# Fitting a minibinder to a Tat pathway signal protein

How can one small protein cover greasy side chains without stranding the polar groups beside them? That is the problem at this site on a Tat pathway signal protein from Burkholderiaceae, where helices bearing aromatic and aliphatic residues meet loops with charges and exposed backbone. All structures and binding effects here are computed, with no laboratory measurement behind them.

The target sequence is: MTRRQFLSAFVAGGALLVPPVARAIDPGFWTRERQLWIRRDRPGRAREEFRVIYWANGQYDYNNYIRLCYLFRDSLTEDVAAINARLLDLMYGMQRWTELEAGVLLPIDLLSGYRTISHNRSLENAASNSEHPRGNAGDIRFPSVAPSITARRAKYFQMGGVGVYPSFTHVDVGRVREFVGKLPKRASQ

The 85-residue starting binder is: MKTFEELEKEYIELLKSEKPKKYKNVAKNHKLAAELFSALKTAEEKKKFYDKISKKFKDTPALENHINFVYWALGGDDELVKKIF

Backbone model:
Amino acid sequence: MTRRQFLSAFVAGGALLVPPVARAIDPGFWTRERQLWIRRDRPGRAREEFRVIYWANGQYDYNNYIRLCYLFRDSLTEDVAAINARLLDLMYGMQRWTELEAGVLLPIDLLSGYRTISHNRSLENAASNSEHPRGNAGDIRFPSVAPSITARRAKYFQMGGVGVYPSFTHVDVGRVREFVGKLPKRASQ
Amino acid sequence: MKTFEELEKEYIELLKSEKPKKYKNVAKNHKLAAELFSALKTAEEKKKFYDKISKKFKDTPALENHINFVYWALGGDDELVKKIF
């Protein structure tokens, strides 16, 4: 399934309702410049924020991809890993959908990205097969958007796992699956 | 200046020592990989090199995305990329 096919999966006037954002997405959605506006707030640190075009002219932008990998770094160890470019594409699609519905571009708040294996194991709710140690996952939210709404938008892309938590949405590019998460006893940002 | 073999040795040693800890190391890994793939003239040569590196580091999940990114996004065959996506 292509990203374009996913966005146009619902047919107007047929047996299924077409989501408003699907009718606003044109055939060139994935072939134009892909930009992310993404930021990270951590206790005792200045906000880190990038607004970068990471894909253009048929190619990923090498320098901006590496800057995004930096932003996704493990919050505990500061280790940087290569982030799966498909995760960035998912976040791009979600950000554009959210912009169309909100009428204004909203940043992505990245709460957690890459985690070392040891960091991930130390978390109360971590599964042994978590996608965070692979660089395939992000815990995100959009300002003023409920996590369940973000999760529904992520699910339409069919690109990986989607988890709904009380204050954020987990997205990854592993096996397609859905779940409801619990609040951890300790913040794991 | 440097031969392919010298660059490859430097790249493999960096990946062996590489637990992505600093931004500079990740950027250096990608730069070395891009130089190596650019020096290979055919898609077959690029795939052989990709297979060699992928096999060597198959037990290092954090390097999987790096190796795939540099093969498919920076130096890989666009037709192969289309077949995957």

Each trial makes one or two replacements in the parent sequence, meaning the best binder up to that point. A variant becomes the parent only where stated. Replacements always belong to the binder, and target residues are identified as such.

## 1. What do F69L and L74H do together?

Both positions lie in the binder's helix 4, where F69 grazes target Y60 and Y62 and L74 has no lasting contact. The pair is predicted to bind more weakly, and the model cannot place it reliably. Losing an aromatic ring or adding a polar one could be responsible, but the effects cannot be separated.

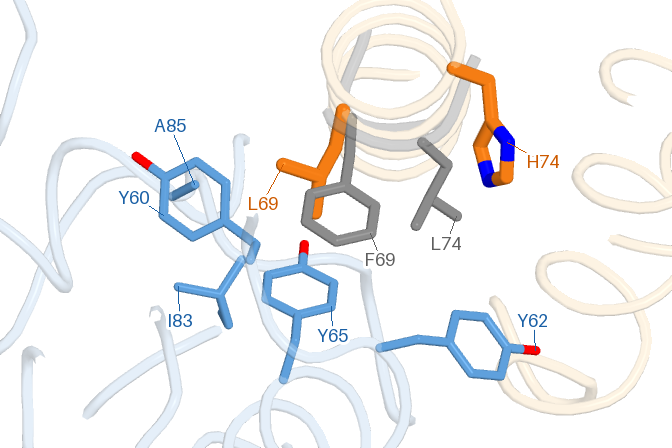
F69L and L74H are overlaid on the parent's pose near target Y60, Y62 and Y65, with old side chains gray, new ones orange and target residues blue. Dashes in these pictures mark polar contacts in a single prediction; the description keeps to bonds found in a majority of the models.

## 2. How does V26T affect helix 2?

The binder's V26 rests against target V80. Threonine brings a predicted loss, with no dependable binding arrangement. It has nearly the shape of valine but trades a methyl for a hydroxyl, which probably suits a nonpolar neighbor poorly.

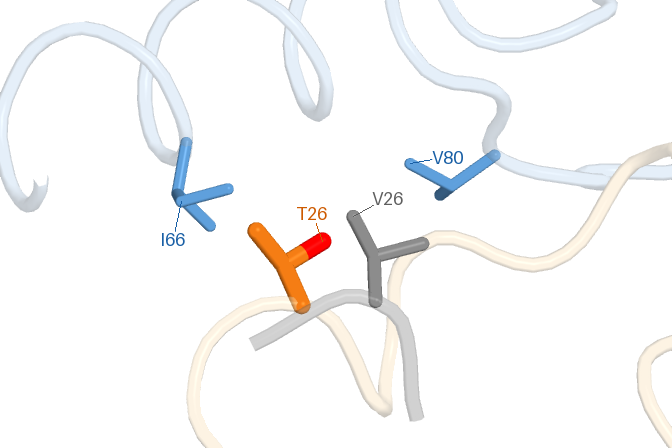
V26T is overlaid on the parent's pose beside target I66 and V80.

## 3. What comes of pairing A27G with F85Y?

In helix 2, the backbone of A27 hydrogen-bonds to target Y62, while F85, at the binder's tail, leans on target R86. Together the replacements give a predicted loss and an uncertain placement. Glycine keeps the backbone groups but may loosen the helix presenting them, though the tyrosine could also contribute.

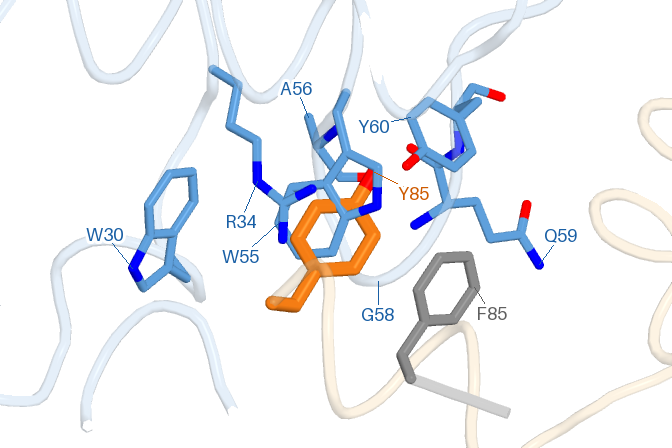
F85Y is overlaid on the parent's pose near target W55, Q59 and Y60.

## 4. What happens with Y23I?

Y23, in the binder's helix 2, lies across target I66, R67 and Y70. With isoleucine, the binder is predicted to bind more weakly and finds no clear position. A shorter, branched side chain probably cannot cover the patch that the flat ring spans.

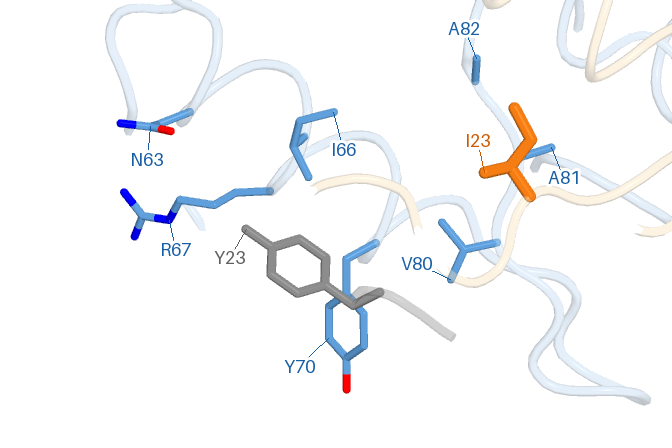
Y23I is overlaid on the parent's pose among target I66, R67 and Y70.

## 5. How do P20A and Y23R fare?

P20, in the loop before helix 2, brushes target D79, and Y23 covers target I66, R67 and Y70. The result is a predicted loss, with the complex left ill defined. Arginine removes the ring and brings positive charge near target R67, a plausible cost, although the proline changes too.

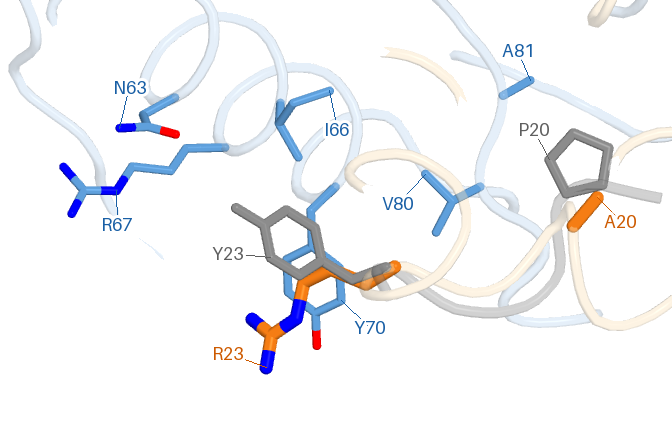
Y23R and P20A are shown with target I66, R67, Y70 and V80.

## 6. What follows from H30Y with F85E?

H30 in helix 2 sits against target Y62, and the terminal F85 meets target R86. This variant is predicted to bind more weakly, and its docking is unreliable. Tyrosine may crowd the histidine's space, or glutamate may fail to replace the phenyl ring's contact despite having a charge opposite to arginine's.

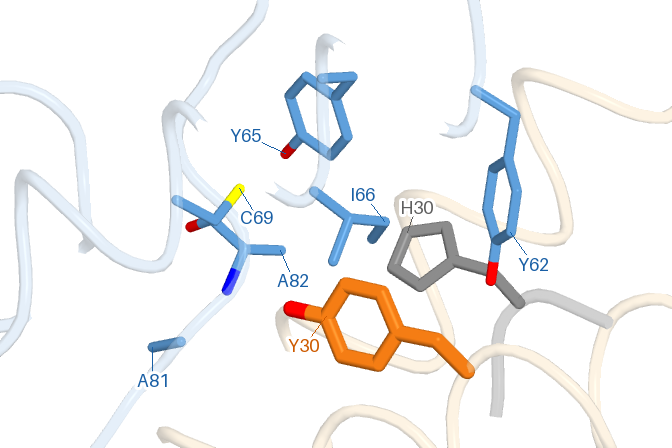
H30Y is shown beside target Y62, Y65 and I66.

## 7. What if Y23R accompanies N65L?

Y23 covers the target's I66, R67 and Y70. The binder's N65, in helix 4, hydrogen-bonds to target N136 and to the backbone of target A82, R134 and G135, while nestling against target A82, I83 and N84. Changing both yields a predicted loss and no trustworthy complex. The ring and the hydrogen-bonding amide disappear together, so neither can take the blame alone.

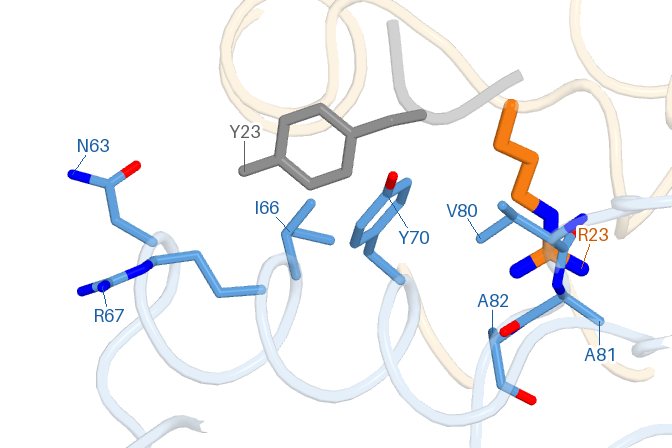
Y23R is overlaid on the parent's pose near target I66, R67 and Y70.

## 8. What does L74F do on its own?

L74 in helix 4 makes no consistent contact with the target. Phenylalanine is predicted to bind more weakly, leaving the binder's position unsettled. The contacts do not explain why.

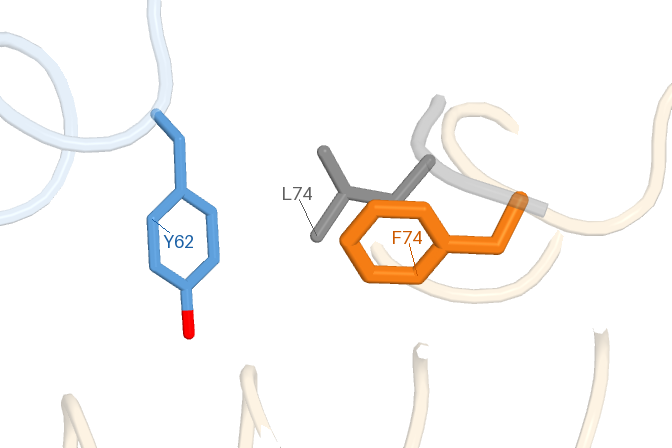
L74F is shown near target Y62.

## 9. How does N65V compare?

The binder's N65 reaches into the target's loops, hydrogen-bonding to backbone groups and to N136. A predicted loss follows its replacement by valine, and no reliable arrangement emerges. Valine's side chain cannot form hydrogen bonds, so it would probably cover these polar groups without satisfying them.

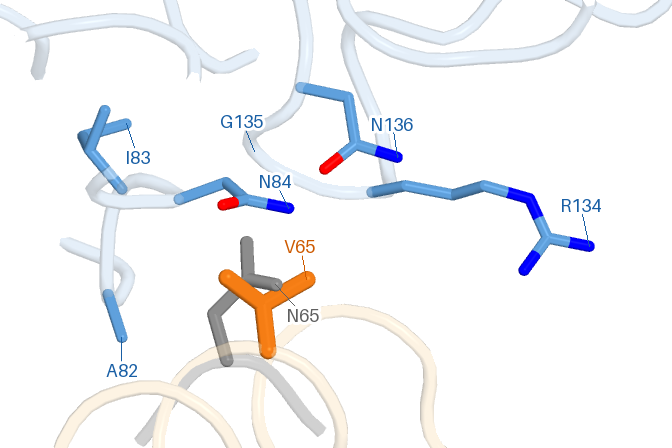
N65V is shown among target A82, N84, R134 and N136.

## 10. And what about N65P?

The same asparagine links helix 4 to the target backbone at A82, R134 and G135. Proline also produces a predicted loss, without a credible placement. It lacks the side-chain amide and may additionally distort the helix.

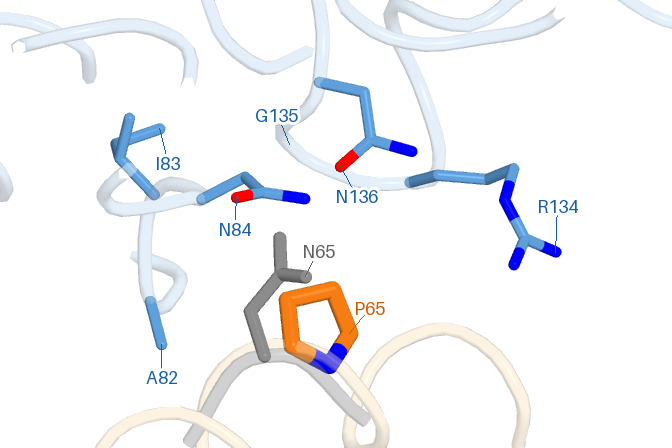
N65P is overlaid on the parent's pose near target A82, R134 and G135.

## 11. Where does N65F lead?

Besides hydrogen-bonding, the binder's N65 fits against target A82, I83 and N84. The phenylalanine variant is predicted to bind more weakly, and its location is again uncertain. Leucine, valine, proline and phenylalanine differ in shape but all lack the amide, which points to lost hydrogen bonds as the common cost.

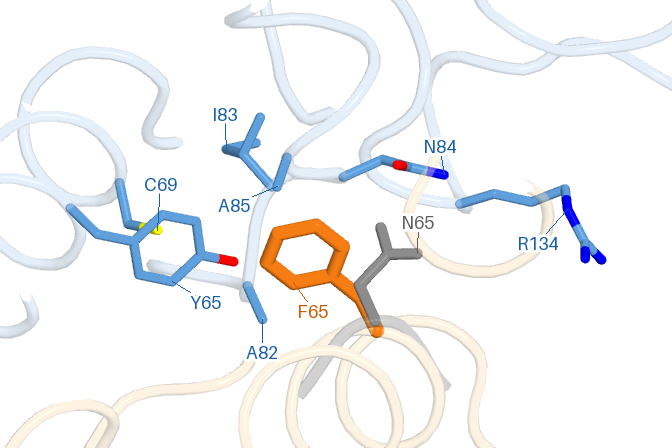
N65F is overlaid on the parent's pose among target A82, I83, N84 and R134.

## 12. What is the effect of L74Y with F85Y?

L74 has no regular partner on the target, while F85 rests on target R86. Predicted binding is essentially unchanged, so the parent sequence stays.

The binder settles differently, with Y74 skimming target Y62 and Y85 meeting target F10. Its K21 reaches target I117 and its K22 lies against target D79. Its Y23 gains a backbone hydrogen bond with target V80 but leaves target I66 and Y70. These exchanges may roughly cancel.

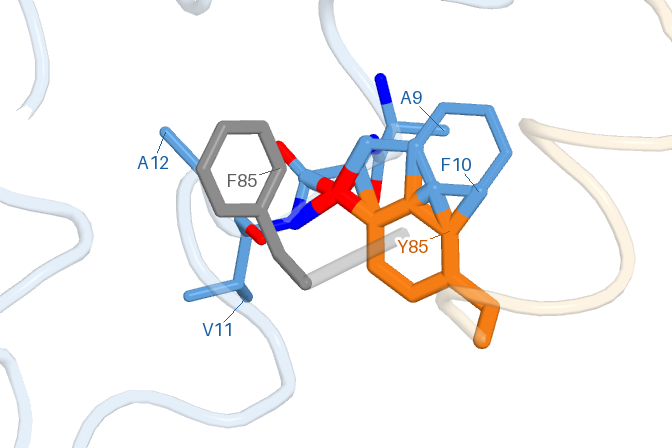
F85Y is shown near target A9, F10 and V11, with the old binder overlaid on the new pose.

## 13. How do K21R and A73G act together?

K21, in the loop before helix 2, lies against target D79, and A73 in helix 4 has no persistent contact. The pair gives a predicted gain and becomes the parent sequence.

The binder repositions, with R21 forming a backbone-to-backbone hydrogen bond to target V80 and G73 lightly touching target Q59 and Y60. That bond does not use arginine's side chain, so a better overall fit may be the reason. Neither replacement is tested alone.

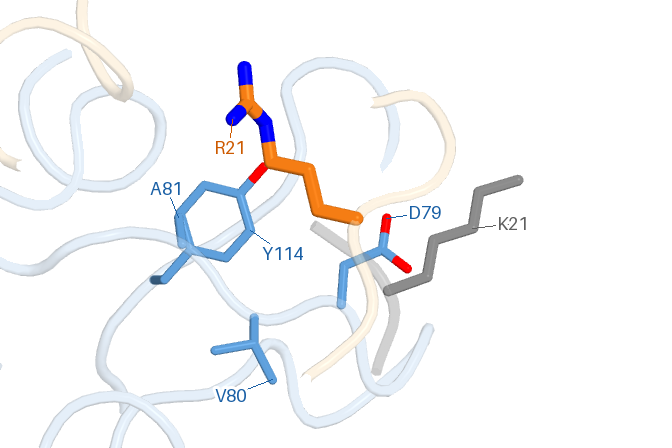
K21R is shown with target D79, V80, A81 and Y114.

## 14. What does W72P do to the new parent?

W72 sits in helix 4 without a stable target contact. Proline causes a large predicted loss, and the binder can no longer be placed with confidence. The likely cause is structural: proline lacks the backbone NH that a helix needs, and this helix carries the binder's N65.

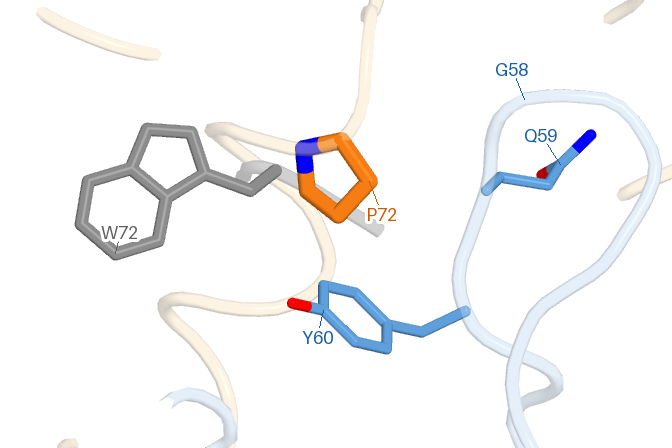
W72P is overlaid on the parent's pose near target G58, Q59 and Y60.

## 15. What happens with H66Y?

The binder's H66, also in helix 4, only grazes target A82. With tyrosine it is predicted to bind far more weakly, and no convincing complex forms. So faint a contact hardly explains this, though a larger ring might disturb the neighboring N65.

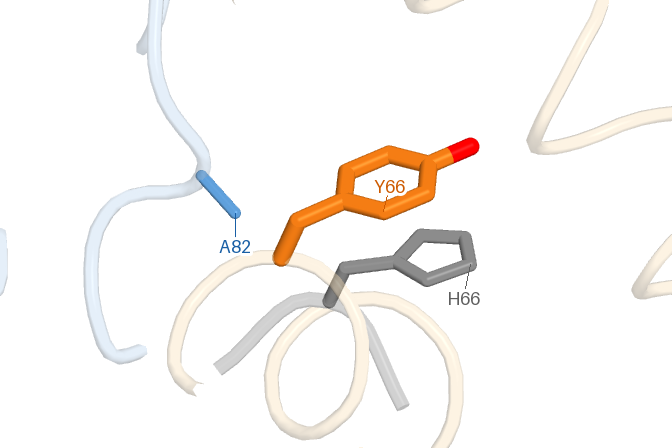
H66Y is shown beside target A82.

## 16. How does H30D fare?

In the current parent, H30 of helix 2 nestles among target Y62, Y65 and I66. Aspartate brings a large predicted loss and leaves the docking unresolved. It removes the ring and puts a negative charge against a largely nonpolar patch, where shedding water is probably costly.

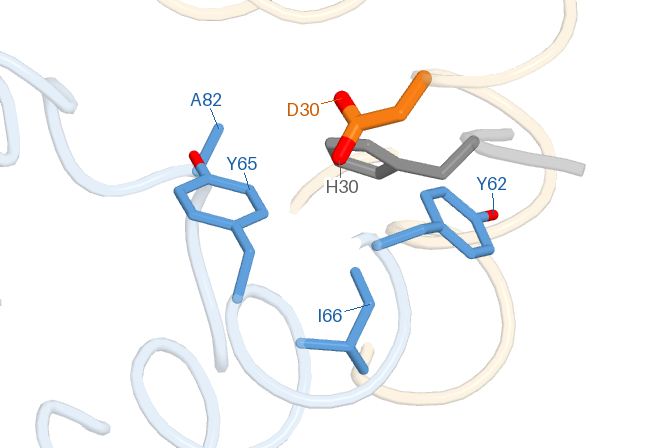
H30D is shown with target Y62, Y65 and I66.

## 17. What does P20R change?

P20, in the loop before helix 2, makes glancing contact with target D79. The variant is predicted to bind far more tightly and becomes the parent sequence.

R20 itself merely brushes target V80, but the binder moves. Its R21 now lies against target D79 and forms a salt bridge with it, and its W72 meets target F6, while its P61 leaves target R134. The benefit therefore looks indirect, perhaps because removing proline frees the loop to present R21.

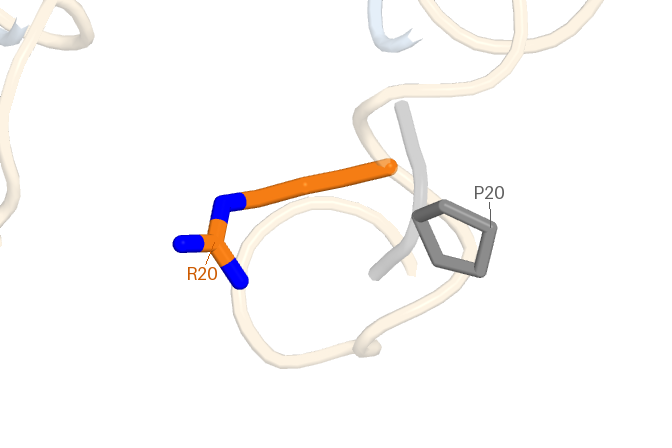
P20R is shown with the old binder overlaid on the new pose and no target residue near enough to draw.

## 18. What comes of R21M with K22S?

In the same loop, R21 lies along target D79, forming a salt bridge, and shares a backbone hydrogen bond with target V80. K22 just reaches target D79. The outcome is a predicted loss, so the parent is kept.

M21 retains the backbone bond and contacts target D79, A81 and Y114, while S22 skims target V80. As the binder shifts, its E64 gains a salt bridge to target R134, but its Y23, F69 and W72 leave target V80, Y62 and R3, respectively. Losing positive charge beside D79 is a plausible cause, though the two replacements are not separated.

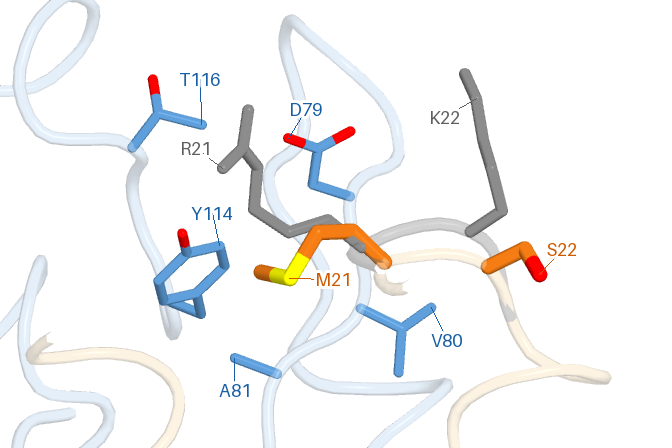
R21M and K22S are shown with target D79, V80, A81 and Y114.

## Which design comes out ahead?

The best design comes from trial 17 and carries P20R, K21R and A73G. It is predicted to bind far more tightly than the start, with a confidently modelled interface.

Its sequence is: MKTFEELEKEYIELLKSEKRRKYKNVAKNHKLAAELFSALKTAEEKKKFYDKISKKFKDTPALENHINFVYWGLGGDDELVKKIF

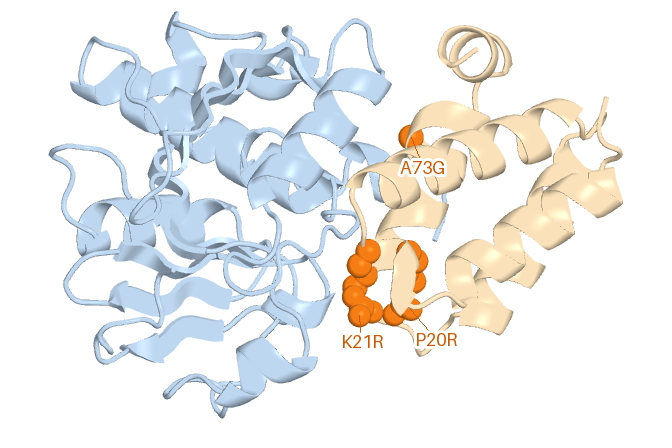
The final complex shows the target in pale blue, the binder in pale orange and side chains that differ from the start as orange spheres.

## What does this target want from a binder?

The predictions favor an asparagine at binder position 65, where its amide hydrogen-bonds to the target's loops. They also favor a helix 2 with a broad ring at 23 against target I66, Y70 and V80, a nonpolar valine at 26 against target V80, and histidine at 30 among target Y62, Y65 and I66. Alanine at 27 offers its backbone to target Y62.

In the preceding loop, the favored combination is arginine in place of proline at 20 and arginine at 21, pairing with target D79. The final model extends the interface with binder F69 against target Y60, Y62 and Y65, and W72 against the target's N-terminal residues, though these contacts are not tested individually.

The predictions argue against nonpolar side chains at binder position 65, isoleucine at 23, a hydroxyl at 26, negative charge at 30 and proline within helix 4. Positions with little direct contact need care too, since tyrosine at 66 and phenylalanine at 74 each bring a predicted loss.